The target is the anti-sigma factor antagonist from Cellulomonas aerilata.

Target sequence: MIGDGGRRESAVDASARTTTYGDHVVVHVAGDIDVHTVGLLRDHLGPPVEAGRDLVVDLSRVTFLDSTGLGVLVTARKKADVRGGRMQLVVAGERVMKVFRITALTRLFTIHPTLETALAT

Starting nanobody binder, numbered sequentially along the chain: QVQLVESGGGLVQAGGSLRLSCAASGSVSSILFMGWYRQAPGKERELVAAILIGYGVSYYADSVKGRFTISRDNAKNTVYLQMNSLKPEDTAVYYCAAVNRRTFEPYWGQGTQVTVSS

Backbone model:
Amino acid sequence: MIGDGGRRESAVDASARTTTYGDHVVVHVAGDIDVHTVGLLRDHLGPPVEAGRDLVVDLSRVTFLDSTGLGVLVTARKKADVRGGRMQLVVAGERVMKVFRITALTRLFTIHPTLETALAT
Amino acid sequence: QVQLVESGGGLVQAGGSLRLSCAASGSVSSILFMGWYRQAPGKERELVAAILIGYGVSYYADSVKGRFTISRDNAKNTVYLQMNSLKPEDTAVYYCAAVNRRTFEPYWGQGTQVTVSS
Repeated sequence: MIGDGGRRESAVDASARTTTYGDHVVVHVAGDIDVHTVGLLRDHLGPPVEAGRDLVVDLSRVTFLDSTGLGVLVTARKKADVRGGRMQLVVAGERVMKVFRITALTRLFTIHPTLETALAT
Repeated sequence: QVQLVESGGGLVQAGGSLRLSCAASGSVSSILFMGWYRQAPGKERELVAAILIGYGVSYYADSVKGRFTISRDNAKNTVYLQMNSLKPEDTAVYYCAAVNRRTFEPYWGQGTQVTVSS
């Protein structure tokens, strides 16, 4: 995690937090996901994916997502299939949703507009 | 800038096979996505199959799963669409597409006609 005593705009533009809700593991992601911050995402996705858990990745507070972040999500999705787990996404913003549409990754991922709808599955 | 050159389209009988090729040139290291779309008369252009470069992930439209296979030759920066068990409803212009990994800028080929006769 971040070792300073607070959050900074340029140094900490992203965060990730893992919670459980019923049978779901939820990874909450916020801010800009790029080459500098993608490690947060990778580190939080690894354990539940390896364990074959029912995973929801909540991207509703993500402001920017580049190809590095997409790569981590795709790799996790592929591994979840191998491990017998499930991986679903929450995408609320049009900017991030456009990235999934232009890459046609809407065919690979189950995407929900809210965390509530994702958790009802 | 990326250029896409398609080949392999043509006329084939139902139940037959075709293999489409799409060779990418130019700024090929910047490509995130290569895929095939198709557009039949009176219909919207739709995804057929795609591959995310460097991640070993392919995805398909439901209507072609089990019949079509996308593959990639890394050395040639070329993707292939192997189309088996072709049906008349597969008749369309097939377009190769690529997406830039940094800007998500799309590039399109000129299209190649696939016609499946019954």

All structures and binding outcomes here are computed predictions, not laboratory measurements.

Problem 1. The first round swaps the binder's Phe104 to Tyr in CDR3, where the ring rests against target Asp66, Leu70, Val99 and Ile102. Is this bad news for binding?

Solution. No, it's neutral news: predicted binding is about the same, and the starting design stays. Tyr104 hydrogen-bonds to the backbone of target Leu65 and touches Arg95 and Val99. These and other new contacts may simply offset the lost packing.

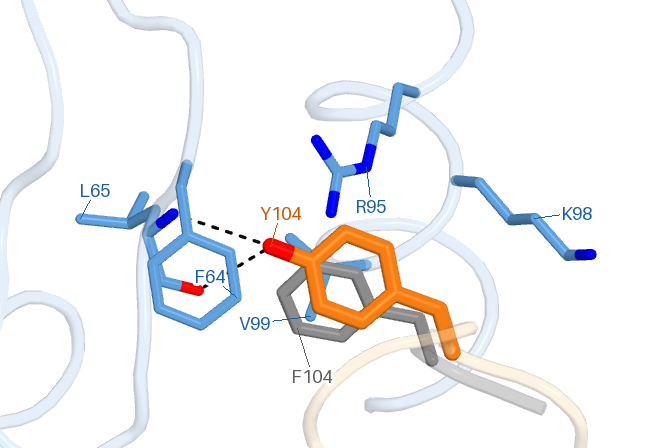
Phe104 to Tyr, with the old side chain gray, the new one orange, and target residues including Leu65, Arg95 and Val99 blue. These views use one predicted model apiece and draw its polar contacts as dashes; the text counts only contacts that most of the models share.

Problem 2. The binder's Leu52, in CDR2, touches target Val74 and Leu105. Evaluate the effect of Leu52 to Met on affinity.

Solution. Predicted affinity increases, and Met52 is carried forward. It keeps both contacts and adds target Leu70, probably because the longer, flexible side chain reaches further across this hydrophobic patch.

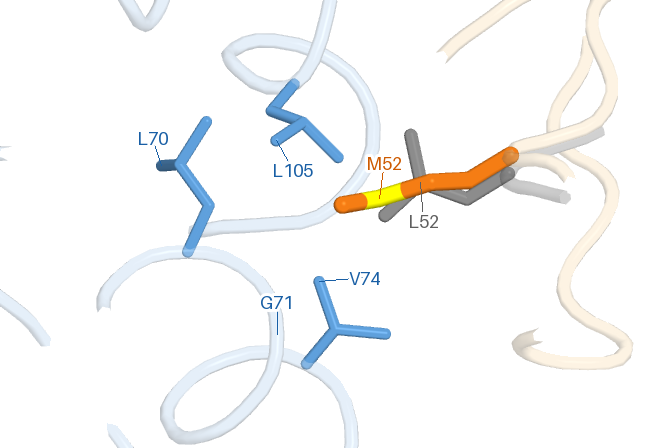
Leu52 to Met beside target Leu70, Gly71, Val74 and Leu105.

Problem 3. The binder's Val28, in CDR1, makes no lasting contact with the target. Does Val28 to Thr weaken or strengthen the association?

Solution. It does neither appreciably in the prediction, so Val28 stays. Threonine also fails to engage the target, which may explain the indifference, although binder Tyr59 gains contact with target Arg107.

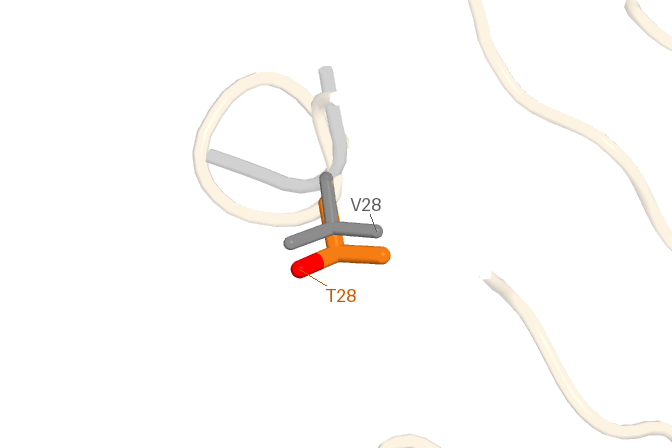
Val28 to Thr, with no target residue near enough to draw.

Problem 4. In CDR3, the backbone of binder Arg101 hydrogen-bonds to target Ser67. What does Arg101 to Tyr do to affinity?

Solution. It sharply reduces predicted affinity and is dropped. The variant cannot be placed reliably on the target, and a backbone bond alone does not explain why the side chain matters.

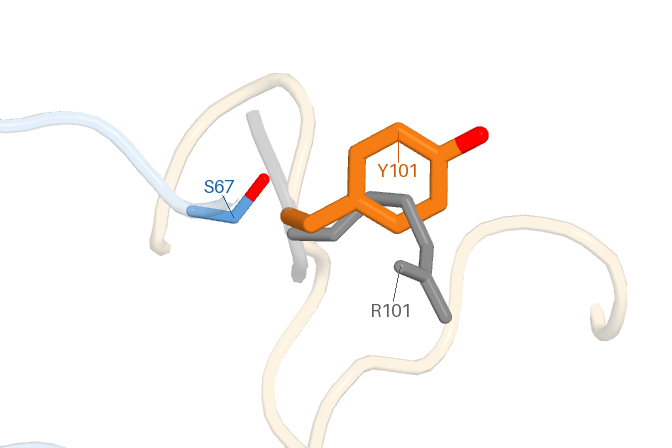
Arg101 to Tyr, laid onto the earlier pose beside target Ser67.

Problem 5. This round tries Phe104 to Tyr with Met52 present, where the binder's ring touches target Asp66, Leu70, Val99, Ile102 and Thr103. Say plainly whether it helps or harms.

Solution. It greatly harms predicted binding, so Phe104 stays. Tyrosine again bonds to the backbone of target Leu65, but the binder shifts, and among other changes its Met52 loses target Val74. Satisfying the hydroxyl may conflict with the packing around Met52, which would explain why the same swap is neutral alongside Leu52.

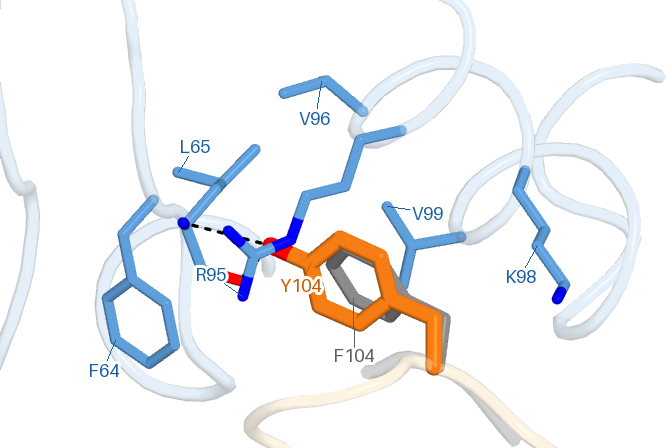
Phe104 to Tyr in the new pose, near target Leu65, Arg95, Lys98 and Val99.

Problem 6. The binder's Val57, in CDR2, lies against target Val74, Lys78 and Leu108. Does Val57 to Glu improve complementarity?

Solution. No, modelled binding worsens greatly, and Val57 stays. No dependable arrangement of the complex emerges. Despite the nearby lysine, burying a carboxylate against two hydrophobic residues is probably too costly.

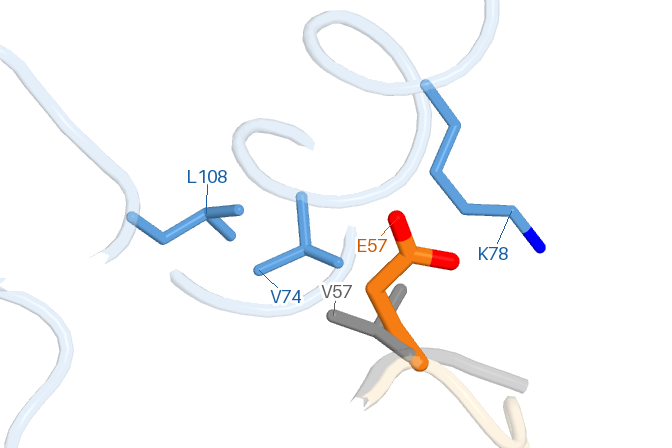
Val57 to Glu, laid onto the earlier pose beside target Val74, Lys78 and Leu108.

Problem 7. The binder's Tyr55, in CDR2, covers target Gly71, and its backbone hydrogen-bonds to target Lys78. Is Tyr55 to Arg bad news for binding?

Solution. Yes, predicted binding suffers badly, and the swap is discarded. The binder's placement becomes uncertain. Glycine leaves a flat spot on the target helix, which likely suits a ring better than a flexible, charged chain.

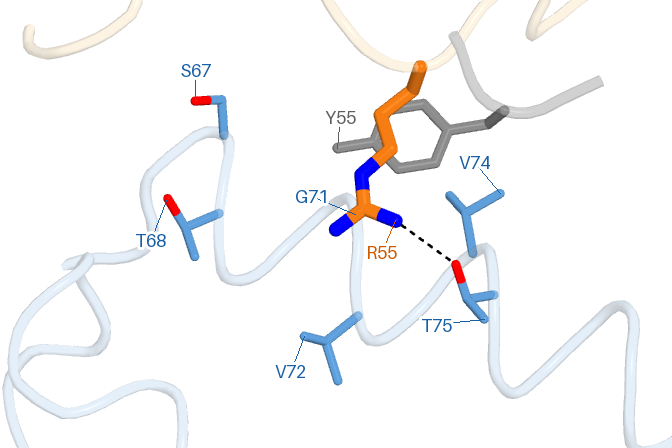
Tyr55 to Arg near target Ser67, Gly71, Val74 and Thr75.

Problem 8. Start again from binder Tyr55, with its contacts to target Gly71 and Lys78. Evaluate the effect of Tyr55 to Met on affinity.

Solution. Computed affinity decreases steeply, so Tyr55 stays. Again there is no trustworthy pose, suggesting that hydrophobicity alone cannot replace tyrosine.

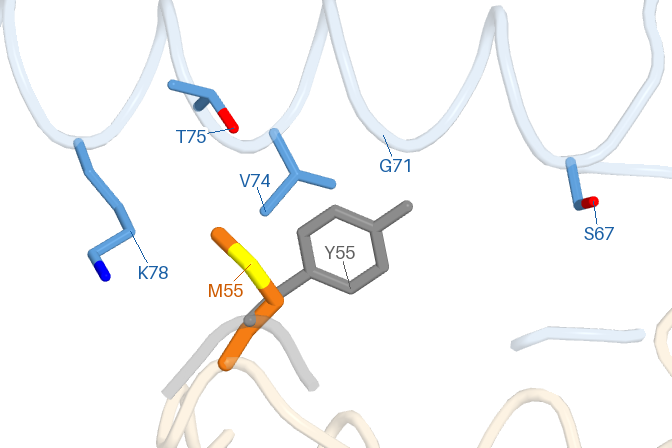
Tyr55 to Met, laid onto the earlier pose near target Gly71, Val74 and Lys78.

Problem 9. The binder's Pro106, in CDR3, has no consistent partner on the target. Does Pro106 to Gln weaken or strengthen the association?

Solution. It strengthens the predicted association, and Gln106 joins Met52 in the best design so far. Glutamine reaches target Ile102. That added contact may account for the gain, as may a freer backbone.

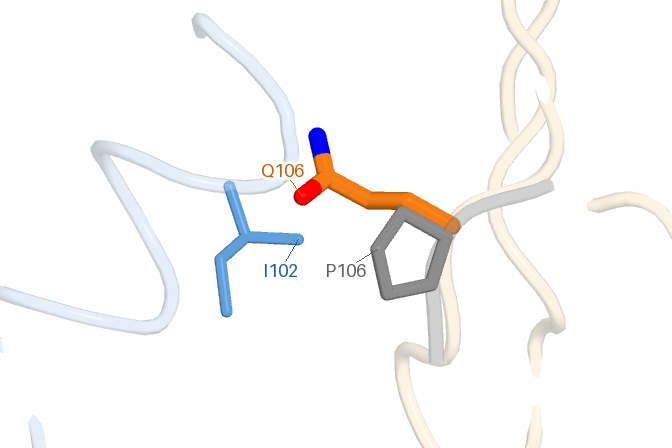
Pro106 to Gln beside target Ile102.

Problem 10. Binder Tyr55 now touches target Gly71 and Val74 and keeps its backbone bond to Lys78. What does Tyr55 to Phe do to affinity?

Solution. It reduces expected affinity and is not kept. Phenylalanine retains only the contact with target Gly71. The ring seems to do part of the job, with the hydroxyl perhaps helping to position it.

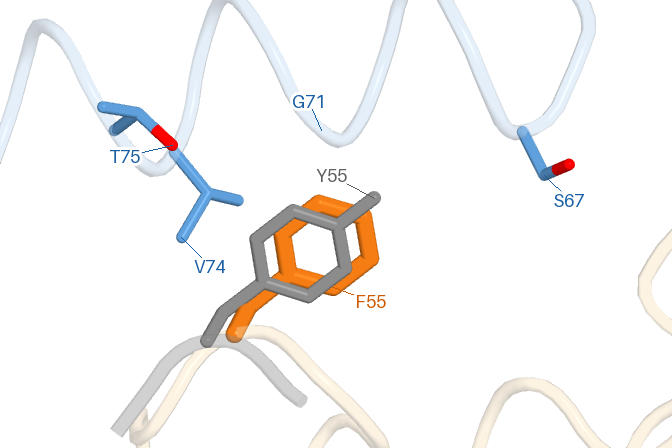
Tyr55 to Phe near target Ser67, Gly71, Val74 and Thr75.

Problem 11. The binder's Leu32, in CDR1, leans on target Ser67. Say plainly whether Leu32 to Pro helps or harms.

Solution. It severely harms predicted binding, so Leu32 stays. Proline still touches Ser67, and some contacts appear elsewhere, but binder Phe33, Met52 and Val57 lose target Ala104, Leu105 and Leu108, respectively. Its rigid backbone may reshape the loop and disturb neighbouring packing.

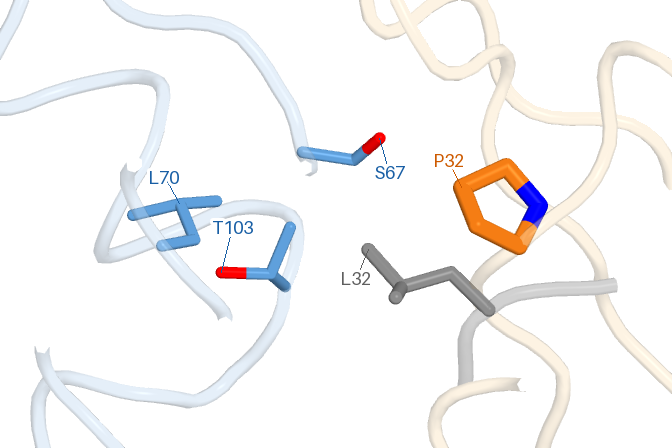
Leu32 to Pro near target Ser67, Leu70 and Thr103.

Problem 12. Binder Gln106 sits against target Ile102. Does Gln106 to Trp improve complementarity?

Solution. No, modelled binding is far worse, and Gln106 stays. Tryptophan also touches Ile102, but binder Phe33 loses target Ala104 and binder Val57 loses target Leu108. The bulky ring may nudge the binder out of its seat.

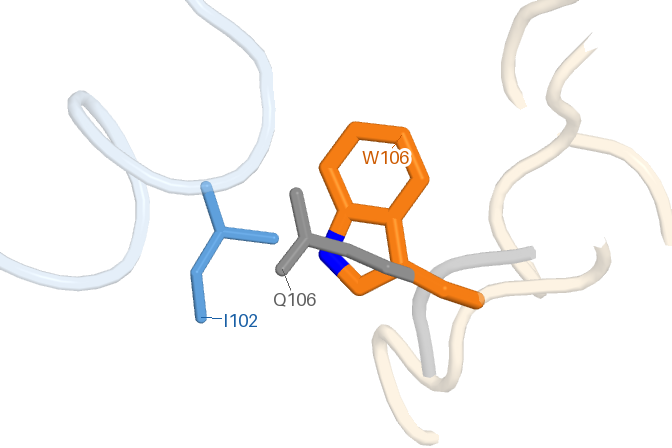
Gln106 to Trp beside target Ile102.

Problem 13. This round swaps binder Gln106 to Glu, at the same contact with target Ile102. Is that bad news for binding?

Solution. Yes, predicted binding suffers, and the swap is dropped. The Ile102 contact persists, so contacts do not explain the loss. With shape nearly unchanged, the cost may lie in partly shielding a charge from water.

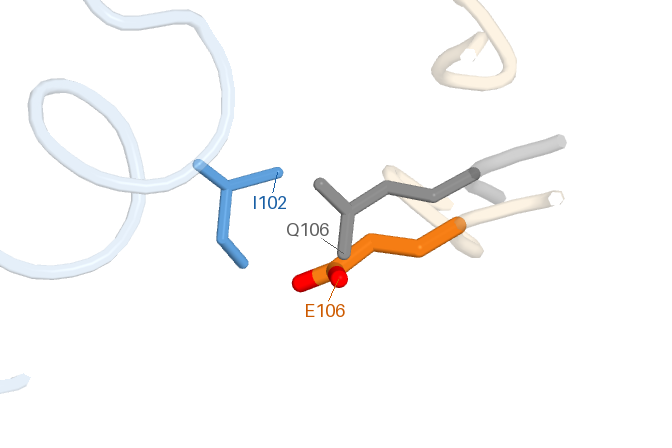
Gln106 to Glu beside target Ile102.

Problem 14. Binder Phe104 now nestles among target Asp66, Ser67, Leu70, Val99 and Thr103. Evaluate the effect of Phe104 to Ile on affinity.

Solution. Predicted affinity decreases greatly, so Phe104 stays. The variant finds no convincing placement. A shorter, branched side chain probably cannot fill the space the ring occupies.

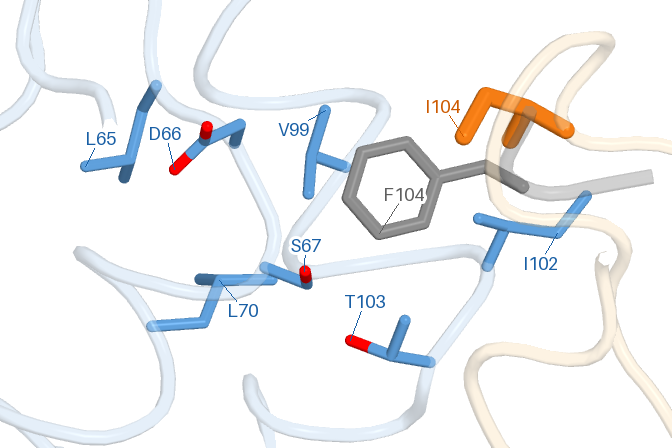
Phe104 to Ile near target Asp66, Ser67, Leu70, Val99 and Thr103.

Problem 15. With Gln106 in place, binder Arg101 still bonds through its backbone to target Ser67. Does Arg101 to Tyr weaken or strengthen the association in this setting?

Solution. It greatly weakens the predicted association, and Arg101 stays. As in round 4, the pose is unreliable. Arginine may support the loop's shape, though the contacts do not establish this.

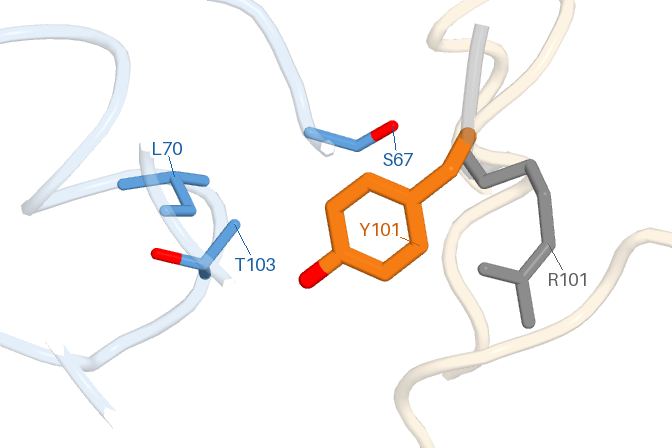
Arg101 to Tyr, laid onto the earlier pose near target Ser67, Leu70 and Thr103.

Problem 16. The binder's Phe33, in CDR1, touches target Thr103 and Ala104. Does Phe33 to Val improve complementarity?

Solution. Yes, predicted binding improves greatly, and Val33 is kept. Valine touches only Thr103, so its own contacts do not explain the gain. A smaller side chain may relieve crowding and let the surrounding interface settle.

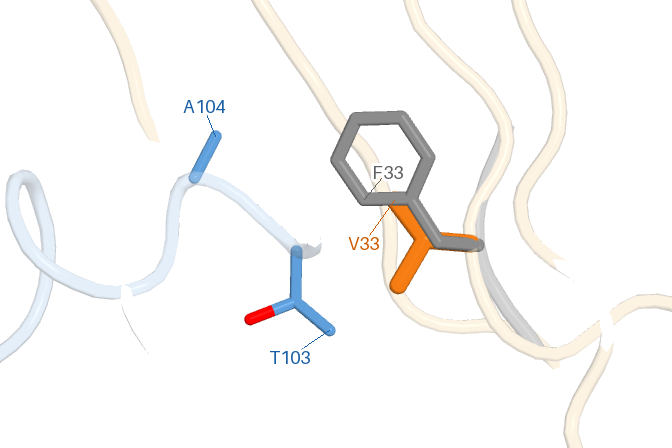
Phe33 to Val beside target Thr103 and Ala104.

The best design overall combines Phe33 to Val, Leu52 to Met and Pro106 to Gln. It is predicted to bind far better than the start, with a confidently modelled interface.

Final sequence: QVQLVESGGGLVQAGGSLRLSCAASGSVSSILVMGWYRQAPGKERELVAAIMIGYGVSYYADSVKGRFTISRDNAKNTVYLQMNSLKPEDTAVYYCAAVNRRTFEQYWGQGTQVTVSS

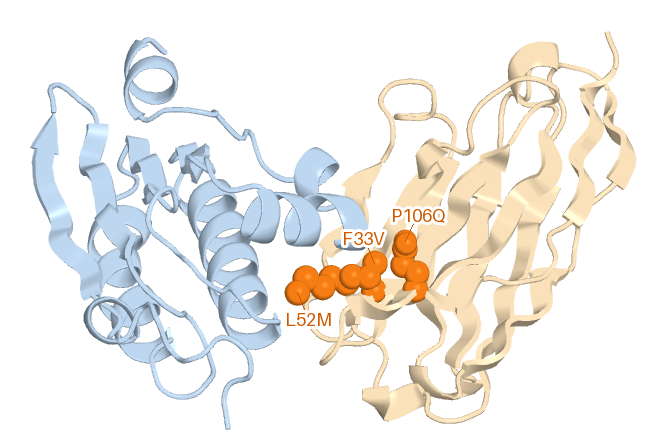
The final complex, with the target pale blue, the binder pale orange, and binder side chains Val33, Met52 and Gln106 as orange spheres.

Against this target, the predictions favor close, uncharged packing on a largely helical surface. In the binder's CDR2, that means flexible Met52 against target Leu70, Val74 and Leu105, Tyr55 over target Gly71, and nonpolar Val57 against target Val74, Lys78 and Leu108. In CDR3, they favor the plain ring of Phe104 near target Leu70 and Val99, neutral Gln106 on target Ile102, and Arg101 beside target Ser67. In CDR1, they favor Leu32 on target Ser67 and compact Val33 on target Thr103.

The final model also has binder Tyr59 hydrogen-bonding to the backbone of target Thr103, and binder Asp62 forming a salt bridge with target Arg107, though no swap tests either position.

The predictions argue against giving the binder a negative charge at 57 or 106, proline at 32, tyrosine at 101, or a bulky ring at 33 or 106. They also discourage replacing its Tyr55 or Phe104, where even removing or adding a hydroxyl can lower predicted binding.